# Shaping an antibody to the helical face of an ABM domain

The surface this antibody Fv covers is mostly helical, with a rim of loops and a short stretch of strand. It belongs to an ABM domain-containing protein from a Rubrobacteraceae bacterium. Every structure and outcome here is computed, and none comes from a binding measurement.

Target sequence: MFARVTQLDVRPERLHEGHREIEEHVIPALRMQVGYSGGLLLANPGGGKMLAVSLWEDEQKMHATDEASHWFRVFGADVTEGTVTDVENYEVYQARLTHPEP

Starting design: VH: EVQLVESGGGLVQPGGSLRLSCAASGFTSSRDSANWVRQAPGKGLEWVSYISANGRETYYADSVKGRFTISRDNAKNSLYLQMNSLRAEDTAVYYCARSNFSFSPGGLTDLITYWGQGTLVTVSS VL: DIVMTQSPLSLPVTPGEPASISCRSSQSLDGVVVVNFVDWYLQKPGQSPQLLIYLVSNRASGVPDRFSGSGSGTDFTLKISRVEAEDVGVYYCMQSLGKYTFGQGTRLEIK

Folding the sequences together gives this model.
Amino acid sequence: MFARVTQLDVRPERLHEGHREIEEHVIPALRMQVGYSGGLLLANPGGGKMLAVSLWEDEQKMHATDEASHWFRVFGADVTEGTVTDVENYEVYQARLTHPEP
Amino acid sequence: EVQLVESGGGLVQPGGSLRLSCAASGFTSSRDSANWVRQAPGKGLEWVSYISANGRETYYADSVKGRFTISRDNAKNSLYLQMNSLRAEDTAVYYCARSNFSFSPGGLTDLITYWGQGTLVTVSS
Amino acid sequence: DIVMTQSPLSLPVTPGEPASISCRSSQSLDGVVVVNFVDWYLQKPGQSPQLLIYLVSNRASGVPDRFSGSGSGTDFTLKISRVEAEDVGVYYCMQSLGKYTFGQGTRLEIK
């Protein structure tokens, strides 16, 4: 499993609307991709930094979206009035989630 | 009515600098990105640079990276291209072009829809 | 970069006859499923470019229905069902999947 991690500096007051725009326009496109295995959209408590993580079955399927992911990053920076500061690819060594409710 | 008007073109010696401007009027979208596209005399179109609507994301063609800087002033509806270390191969008509995101279920792109009239830059000894 | 290769580069036509312009990309423009990121522009003599067709087959506002686009993957085509004198100019395909790249242009001329 592989991950593409995008770091953004964002305006904290734009997080709510920025998240909504990303959920409406970017997430549906990612979910249609072959090999998309989920993702995380993280913001620090101060609200000035965001990490967008997309998960992929393998490296080839992650790289099949290299060109289109450029537009996802530009759109995300625009709606958060922010800036893309880093993009890195990772091999996922372990991923575990637990649900807090019954 | 949408209008884009470029200015700042002219004759410059190799190694010189010019600053192009593009004034926009009649836009109704708050999320239009901007581009510079050039056309050498008798040649085809070549994309030069992109700047996002908020001005924070910029991209350049490899042929101009490190020499050209795109910027915008949204309060003035203006786009700029600072061109440094000019070369003879930079001789072209420079077009200002505006774009906005086009969405589909499978993806999104920034669609170039409006073009200015162009301004001529000549780099010659 | 994605290279866009147009064919032919020069297209002399007789008015009233059909015309067809081919554009081939160096890699698939499907993007991420179903969507092909190809636009077509026309530059009439002495004018700036104008958007003609977007996302393969959608006509821009004011474009006559004699213009149509088709294709997928790496192969795209612009067709004019009946060429008129006002259609002369240079036709460019462009990919918008990544950083924009134009084809070399096809000069359409009246015989």

Numbering is sequential along each chain. Binder residues are marked heavy or light, and all others belong to the target.

At the start, heavy Tyr50, Phe101, Phe103 and Leu108 and light Tyr100 gather around a hydrophobic patch formed by Trp71, Phe72, Val74 and Phe75. CDR-H2 reaches toward Val84, and CDR-L3 lies by Glu67. Each variant is built on and compared with the reference, the best design up to that point.

## 1. Heavy 57 and light 32

Q: What does heavy Glu57→Leu / light Val32→Tyr do?

A: The pair is predicted to be harmless, with no clear benefit, so the starting design remains the reference. Leucine cannot make the glutamate's hydrogen bond to the Val84 backbone and rests on Val74 instead. Light Tyr32 meets Gln33 as the valine does, and heavy Arg56 gains a hydrogen bond to the Glu81 backbone. Gains and losses may cancel.

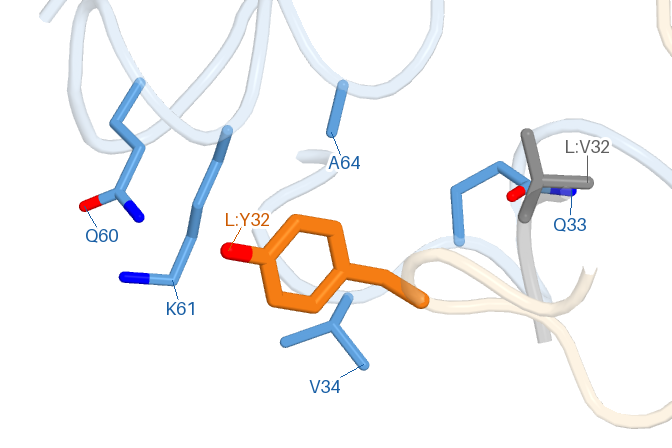
Light Val32→Tyr near Gln33, Val34 and Ala64, with the old binder laid onto the new pose, the old side chain gray, the new one orange and target residues blue. Throughout, dashed lines are the polar contacts of just the one model drawn; the text goes by what most predictions agree on, which may be fewer bonds.

## 2. Heavy 52

Q: How does heavy Ser52→Pro fare in CDR-H2?

A: It is expected neither to help nor to hurt, and is not kept. The serine only grazes Val74 and the proline only grazes Asp78, so little appears to be at stake.

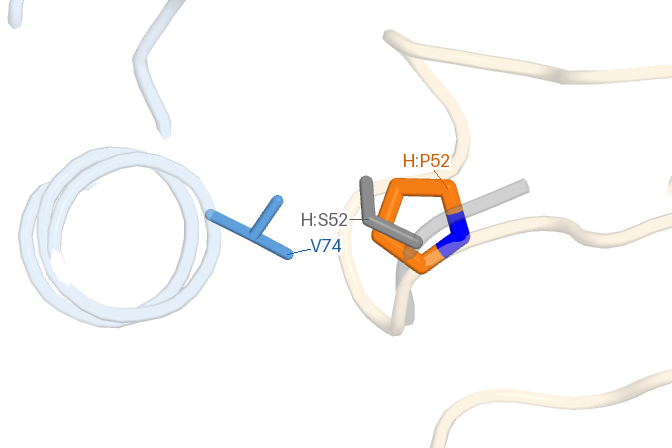
Heavy Ser52→Pro beside Val74.

## 3. Light 98

Q: What follows from light Gly98→Asn in CDR-L3?

A: This variant outperforms the reference in silico and takes its place. Glycine hardly reaches Glu67 or Trp71, whereas asparagine lies against Glu67. Light Gln27 also gains a hydrogen bond to that glutamate. A neutral amide plausibly suits this spot because it fills space beside a carboxylate without repelling it.

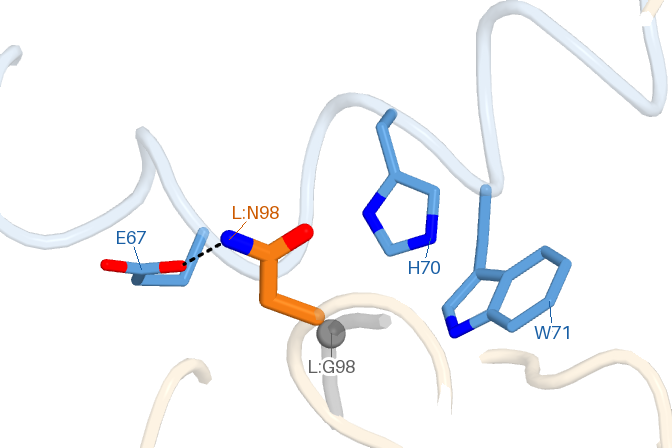
Light Gly98→Asn with Glu67, His70 and Trp71.

## 4. Light 32 and 37

Q: How does CDR-L1 respond to light Val32→Gly / light Phe37→Tyr?

A: The pair is predicted to improve binding, and both replacements are carried forward. Light Gly32 gives up the valine's packing against Gln33 and just brushes Gln33, Ala64 and Thr65. Light Tyr37 keeps the ring's contact with Ala68. Elsewhere, heavy Phe101 reaches Trp71 and heavy Arg56 leaves Gly82. Glycine may let the loop settle more comfortably, but neither replacement can be credited alone.

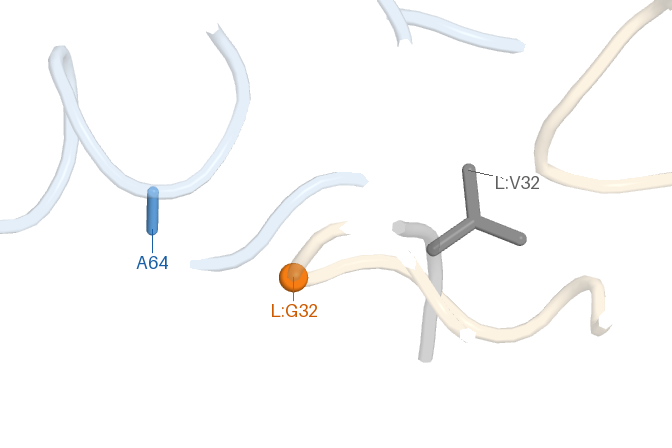
Light Val32→Gly near Ala64, with the old binder laid onto the new pose.

## 5. Heavy 105

Q: What happens with heavy Pro105→Gly in CDR-H3?

A: By the model, this variant is more likely to bind, and it becomes the reference. The proline's packing against Met32 dwindles to a faint touch, and heavy Phe101 leaves Trp71. However, heavy Leu108 picks up Phe75, and heavy Arg31 moves away from the like-charged Arg14. Removing the rigid ring may let the loop seat itself better.

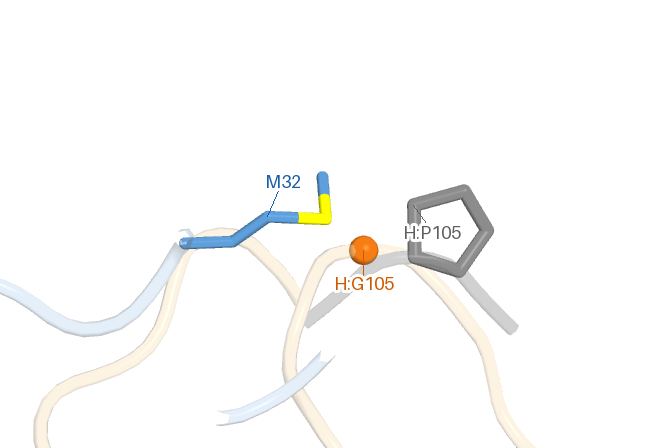
Heavy Pro105→Gly beside Met32.

## 6. Heavy 108 and 110

Q: What is the effect of heavy Leu108→Pro / heavy Asp110→Leu?

A: The pair is predicted to be very harmful and is discarded. Leucine at heavy 108 spans Trp71, Phe72 and Phe75, but the shorter proline misses Phe75. Heavy Leu110 lies on Trp71 much as the aspartate does, and heavy Asn54 loses its backbone hydrogen bond to Asp78. Poorer coverage of the aromatic patch or a distorted loop could contribute, as could the missing charge.

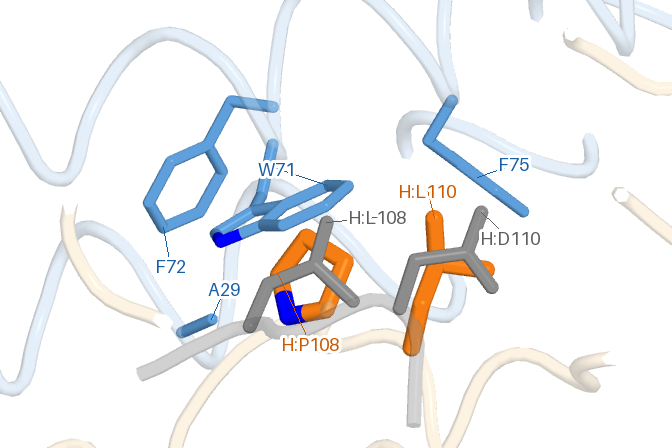
Heavy Leu108→Pro / heavy Asp110→Leu with Ala29, Trp71, Phe72 and Phe75.

## 7. Heavy 56 and 102

Q: Where does heavy Arg56→Lys / heavy Ser102→Ile lead?

A: It is expected to help, and both replacements join the reference. The arginine's hydrogen bond to the Glu81 backbone disappears, leaving lysine only loosely near Glu81, Gly82 and Thr83. Neither residue at heavy 102 holds a steady target contact, so the replaced side chains' contacts do not explain the gain.

The benefit may be indirect. Heavy Glu57 packs against Val84, and both heavy Tyr59 and the light Leu97 backbone hydrogen-bond to His70, although light Gln27 loses its bond to Glu67.

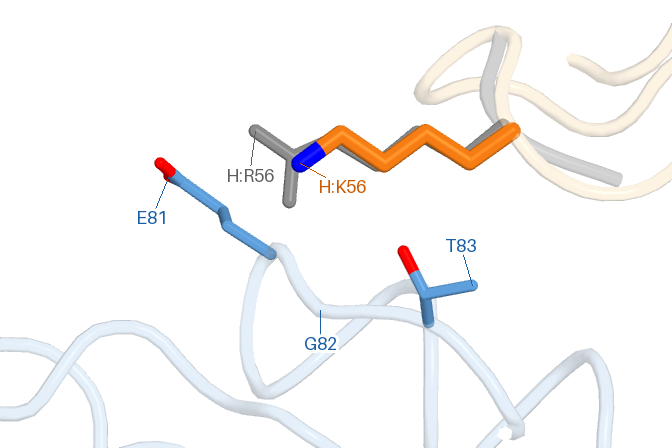
Heavy Arg56→Lys with Glu81, Gly82 and Thr83.

## 8. Light 33

Q: Does light Val33→Ser make a difference?

A: The variant runs about level with the reference in silico and is set aside. Valine leans on Gln33, while the smaller serine scarcely meets it. That contact therefore seems to contribute little.

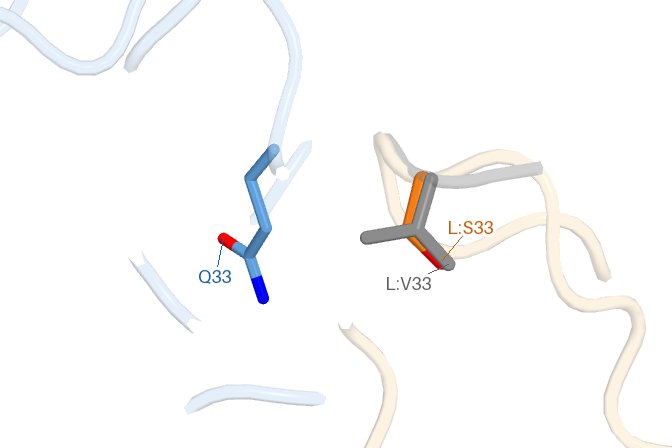
Light Val33→Ser beside Gln33.

## 9. Heavy 108 and light 97

Q: What comes of heavy Leu108→Ile / light Leu97→Arg?

A: Binding is predicted to be severely impaired, so the reference stands. Heavy Ile108 keeps the leucine's aromatic partners. Light Arg97 forms a salt bridge with Glu67 and a hydrogen bond to the Ala64 backbone, but gives up the leucine's packing on Ala68 and its backbone bonds to His70 and Trp71.

Heavy Tyr59 also loses its bond to His70, and heavy Phe103 leaves Val26 and Ala29. The new salt bridge apparently cannot make up for a poorer overall fit.

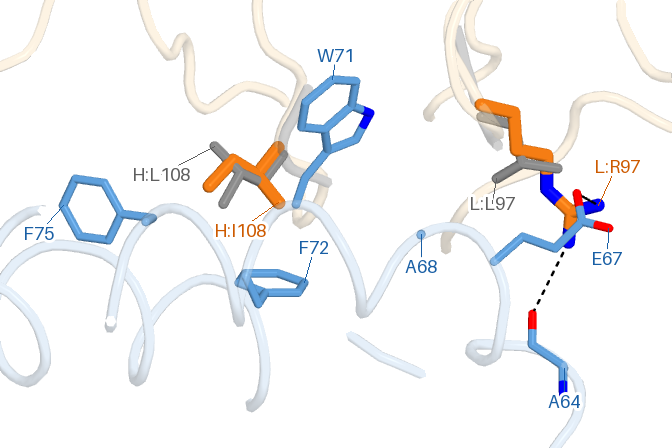
Heavy Leu108→Ile / light Leu97→Arg with Ala64, Glu67, Ala68, Trp71, Phe72 and Phe75.

## 10. Heavy 108 and light 99

Q: And what of heavy Leu108→Ile / light Lys99→Asp?

A: This pair underperforms in silico and is dropped. Here the isoleucine trades Phe75 for Val26. Light Asp99 hydrogen-bonds to His70 through its side chain, where lysine uses its backbone, and heavy Tyr59 loses its own bond to His70. Heavy Arg31 gains a salt bridge with Asp78 but nears Arg14 again.

The setback is smaller than in variant 9, suggesting that light Arg97 adds to the damage there. The isoleucine's own share remains uncertain.

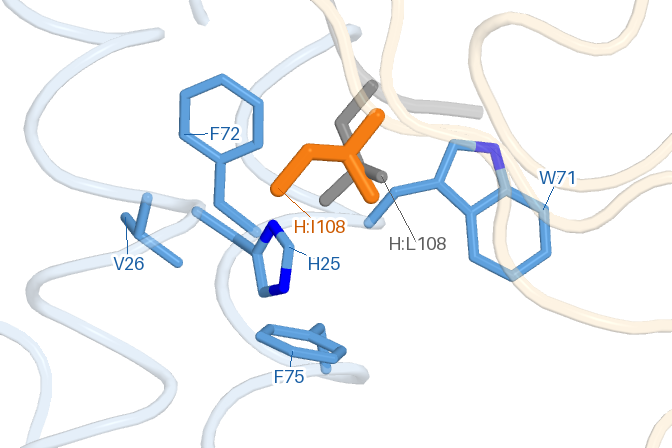
Heavy Leu108→Ile with His25, Val26, Trp71, Phe72 and Phe75.

## 11. Heavy 100

Q: How does heavy Asn100→Arg play out in CDR-H3?

A: The model finds it about as likely to bind as the reference, which stays. Neither side chain engages the target consistently, so the added charge has no evident partner there. Heavy Phe101 gains Trp71, while heavy Tyr59 leaves Val74 and light Leu97 loses its backbone bond to Trp71.

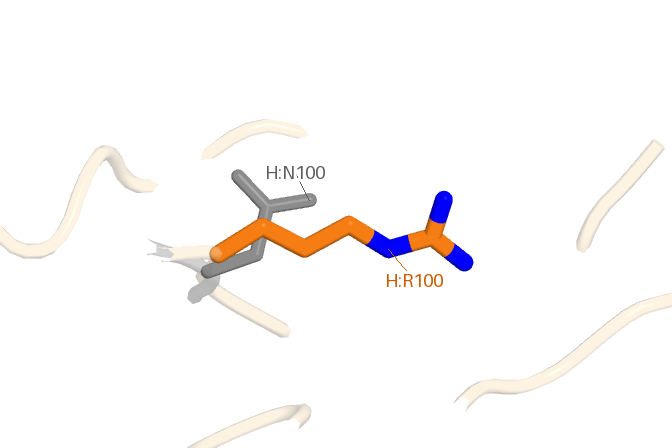
Heavy Asn100→Arg, with no target residue close enough to be drawn.

## 12. Light 96

Q: What does light Ser96→Asp bring to CDR-L3?

A: It is predicted to be harmless but no real help, and is not adopted here. Both residues hydrogen-bond to Trp71 through the backbone, which probably explains why the side chain can change so freely.

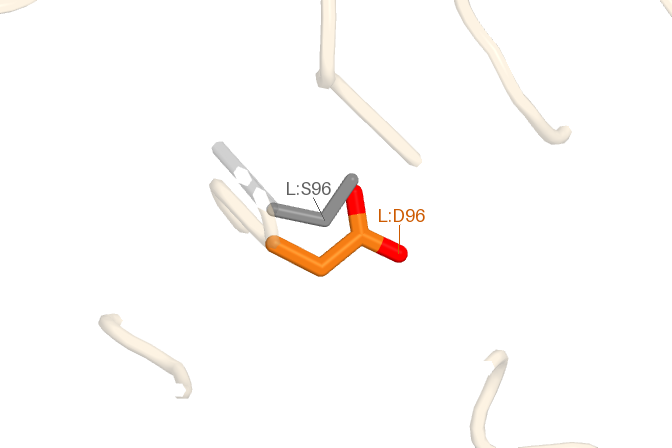
Light Ser96→Asp, with no target residue close enough to be drawn.

## 13. Heavy 108 and light 98

Q: How does heavy Leu108→Phe / light Asn98→Ser compare?

A: It is expected to hurt, and neither replacement is retained. Phenylalanine keeps the leucine's partners and adds His25, Val26 and Ala29. Serine, however, loses the asparagine's hydrogen bond and packing with Glu67. Heavy Glu57 also lets go of Val84, and heavy Tyr59 loses its bond to His70. The shorter serine may be responsible, or the larger ring may nudge the binder out of place.

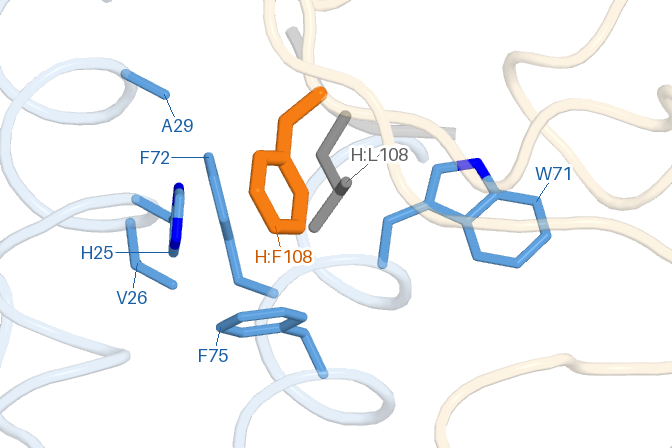
Heavy Leu108→Phe with His25, Val26, Ala29, Trp71, Phe72 and Phe75.

## 14. Heavy 54, light 96 and light 99

Q: What results from heavy Asn54→Ser / light Ser96→Asp / light Lys99→Leu?

A: The combination is predicted to be helpful and becomes the reference. Heavy Ser54 gives up the asparagine's hydrogen bonds to the Ala77 and Gly82 backbones. It instead bonds to Asp78 through both hydroxyl and backbone, and rests against Glu81. Heavy Ser52 and heavy Lys56 also pack more closely on this rim.

Light Leu99 exchanges a backbone bond to His70 for packing against it, and light Asp96 keeps the backbone bond to Trp71. Since the aspartate alone changes little in variant 12, the gain more likely involves one or both of the other replacements.

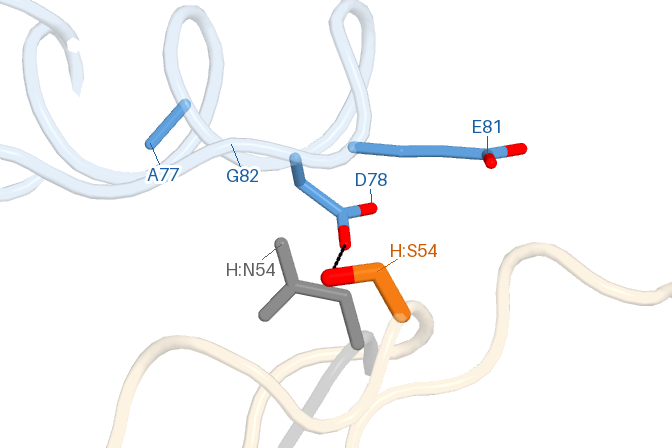
Heavy Asn54→Ser with Ala77, Asp78, Glu81 and Gly82.

## 15. Heavy 57, light 98 and light 100

Q: What is the outcome of heavy Glu57→Arg / light Asn98→His / light Tyr100→Thr?

A: By the model, the variant is far less likely to bind, and it is discarded. Heavy Arg57 loses the glutamate's bond to the Val84 backbone and its packing on Ala77, Thr83 and Val84. Light His98 still meets Glu67, but without a hydrogen bond. Light Thr100, lacking the tyrosine's ring, no longer reaches Trp71. Contacts weaken at separate sites together, so the blame cannot be divided.

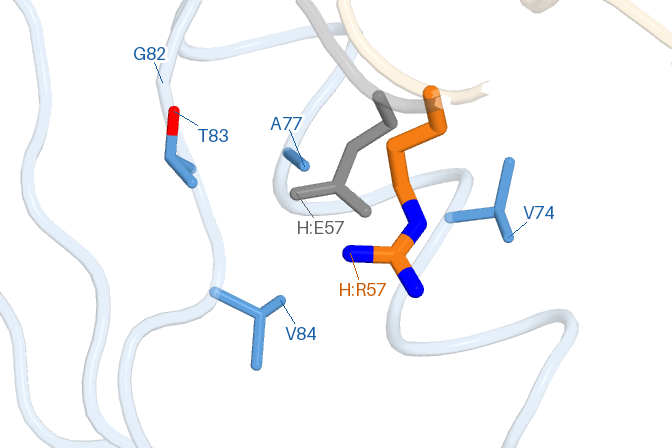
Heavy Glu57→Arg with Val74, Ala77, Gly82, Thr83 and Val84.

## 16. Heavy 59, light 27 and light 100

Q: What happens with heavy Tyr59→Leu / light Gln27→Ile / light Tyr100→Trp?

A: The set is predicted to impair binding, leaving the reference unchanged. Heavy Leu59 only skims His70 and Val74, where the tyrosine packs. Light Ile27 sits closer to Glu67 than the glutamine, and light Trp100 keeps contact with Trp71. Heavy Tyr50 loses Trp71, while heavy Ser52 and heavy Ser54 loosen their hold on Asp78. Losing the ring at heavy 59 is one plausible cause, and crowding by the tryptophan is another.

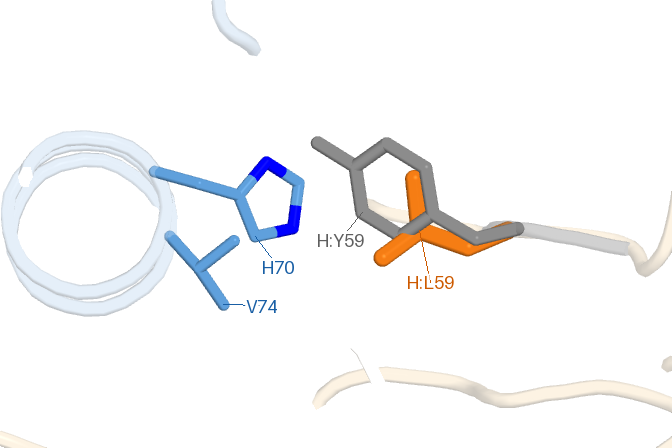
Heavy Tyr59→Leu with His70 and Val74.

## 17. Heavy 59

Q: What does heavy Tyr59→Phe do on its own?

A: Predicted binding stays about the same, and the reference keeps its tyrosine. Phenylalanine preserves the packing on His70 and Val74, although heavy Ser52 eases off Asp78 and heavy Glu57 off Val84. Together with variant 16, this suggests that the ring matters more than the hydroxyl.

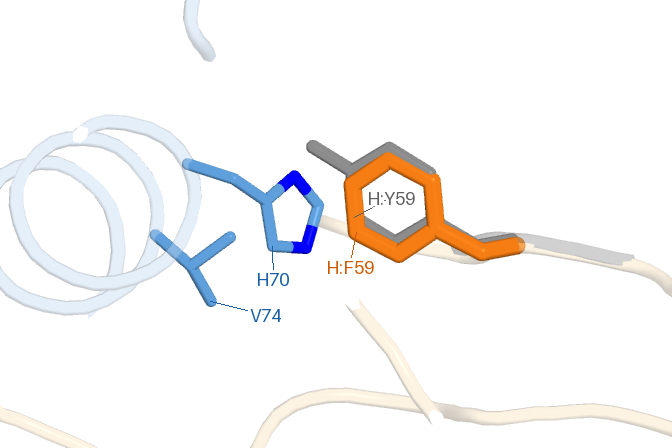
Heavy Tyr59→Phe with His70 and Val74.

## What this target wants

Variant 14 is the best design overall. It far outperforms the starting design in silico, and its interface is predicted with confidence. It carries heavy Asn54→Ser / Arg56→Lys / Ser102→Ile / Pro105→Gly and light Val32→Gly / Phe37→Tyr / Ser96→Asp / Gly98→Asn / Lys99→Leu.

Final design: VH: EVQLVESGGGLVQPGGSLRLSCAASGFTSSRDSANWVRQAPGKGLEWVSYISASGKETYYADSVKGRFTISRDNAKNSLYLQMNSLRAEDTAVYYCARSNFIFSGGGLTDLITYWGQGTLVTVSS VL: DIVMTQSPLSLPVTPGEPASISCRSSQSLDGGVVVNYVDWYLQKPGQSPQLLIYLVSNRASGVPDRFSGSGSGTDFTLKISRVEAEDVGVYYCMQDLNLYTFGQGTRLEIK

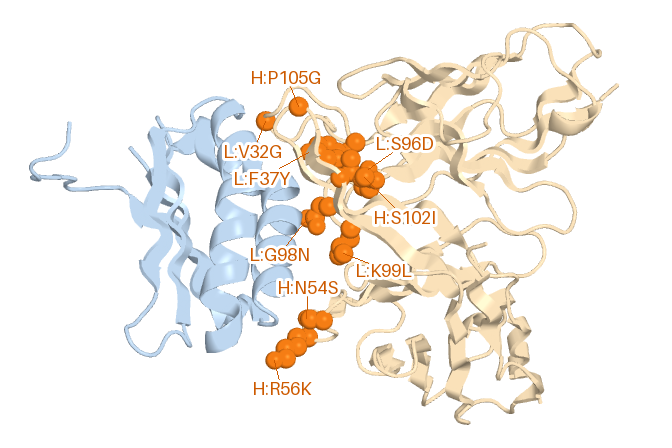
The whole final complex, with the target pale blue, the binder pale orange and side chains that differ from the start shown as orange spheres.

The predictions favor a hydrophobic core over Trp71, Phe72, Val74 and Phe75, built from aromatic rings at heavy 50, 59, 101 and 103 and light 100, with leucine at heavy 108. Beside it, they favor leucine at light 97 against Glu67 and Ala68, and asparagine at light 98 to bond with Glu67. Glycine at heavy 105 appears to help CDR-H3 fit.

At the rim, the best design has a small hydroxyl at heavy 54 for Asp78, leucine at light 99 against His70, and glycine at light 32 bonding backbone to backbone with Ala64, though each arrives with other replacements. Heavy 52 and 100 and light 33 and 96 tolerate the replacements tried.

The predictions argue against replacing heavy Leu108, putting arginine at light 97, shortening light Asn98, or removing the rings at heavy 59 and light 100. Each warning comes from combined replacements, so the individual costs are uncertain. In those variants, an extra salt bridge or a larger side chain does not make up for the fit lost elsewhere.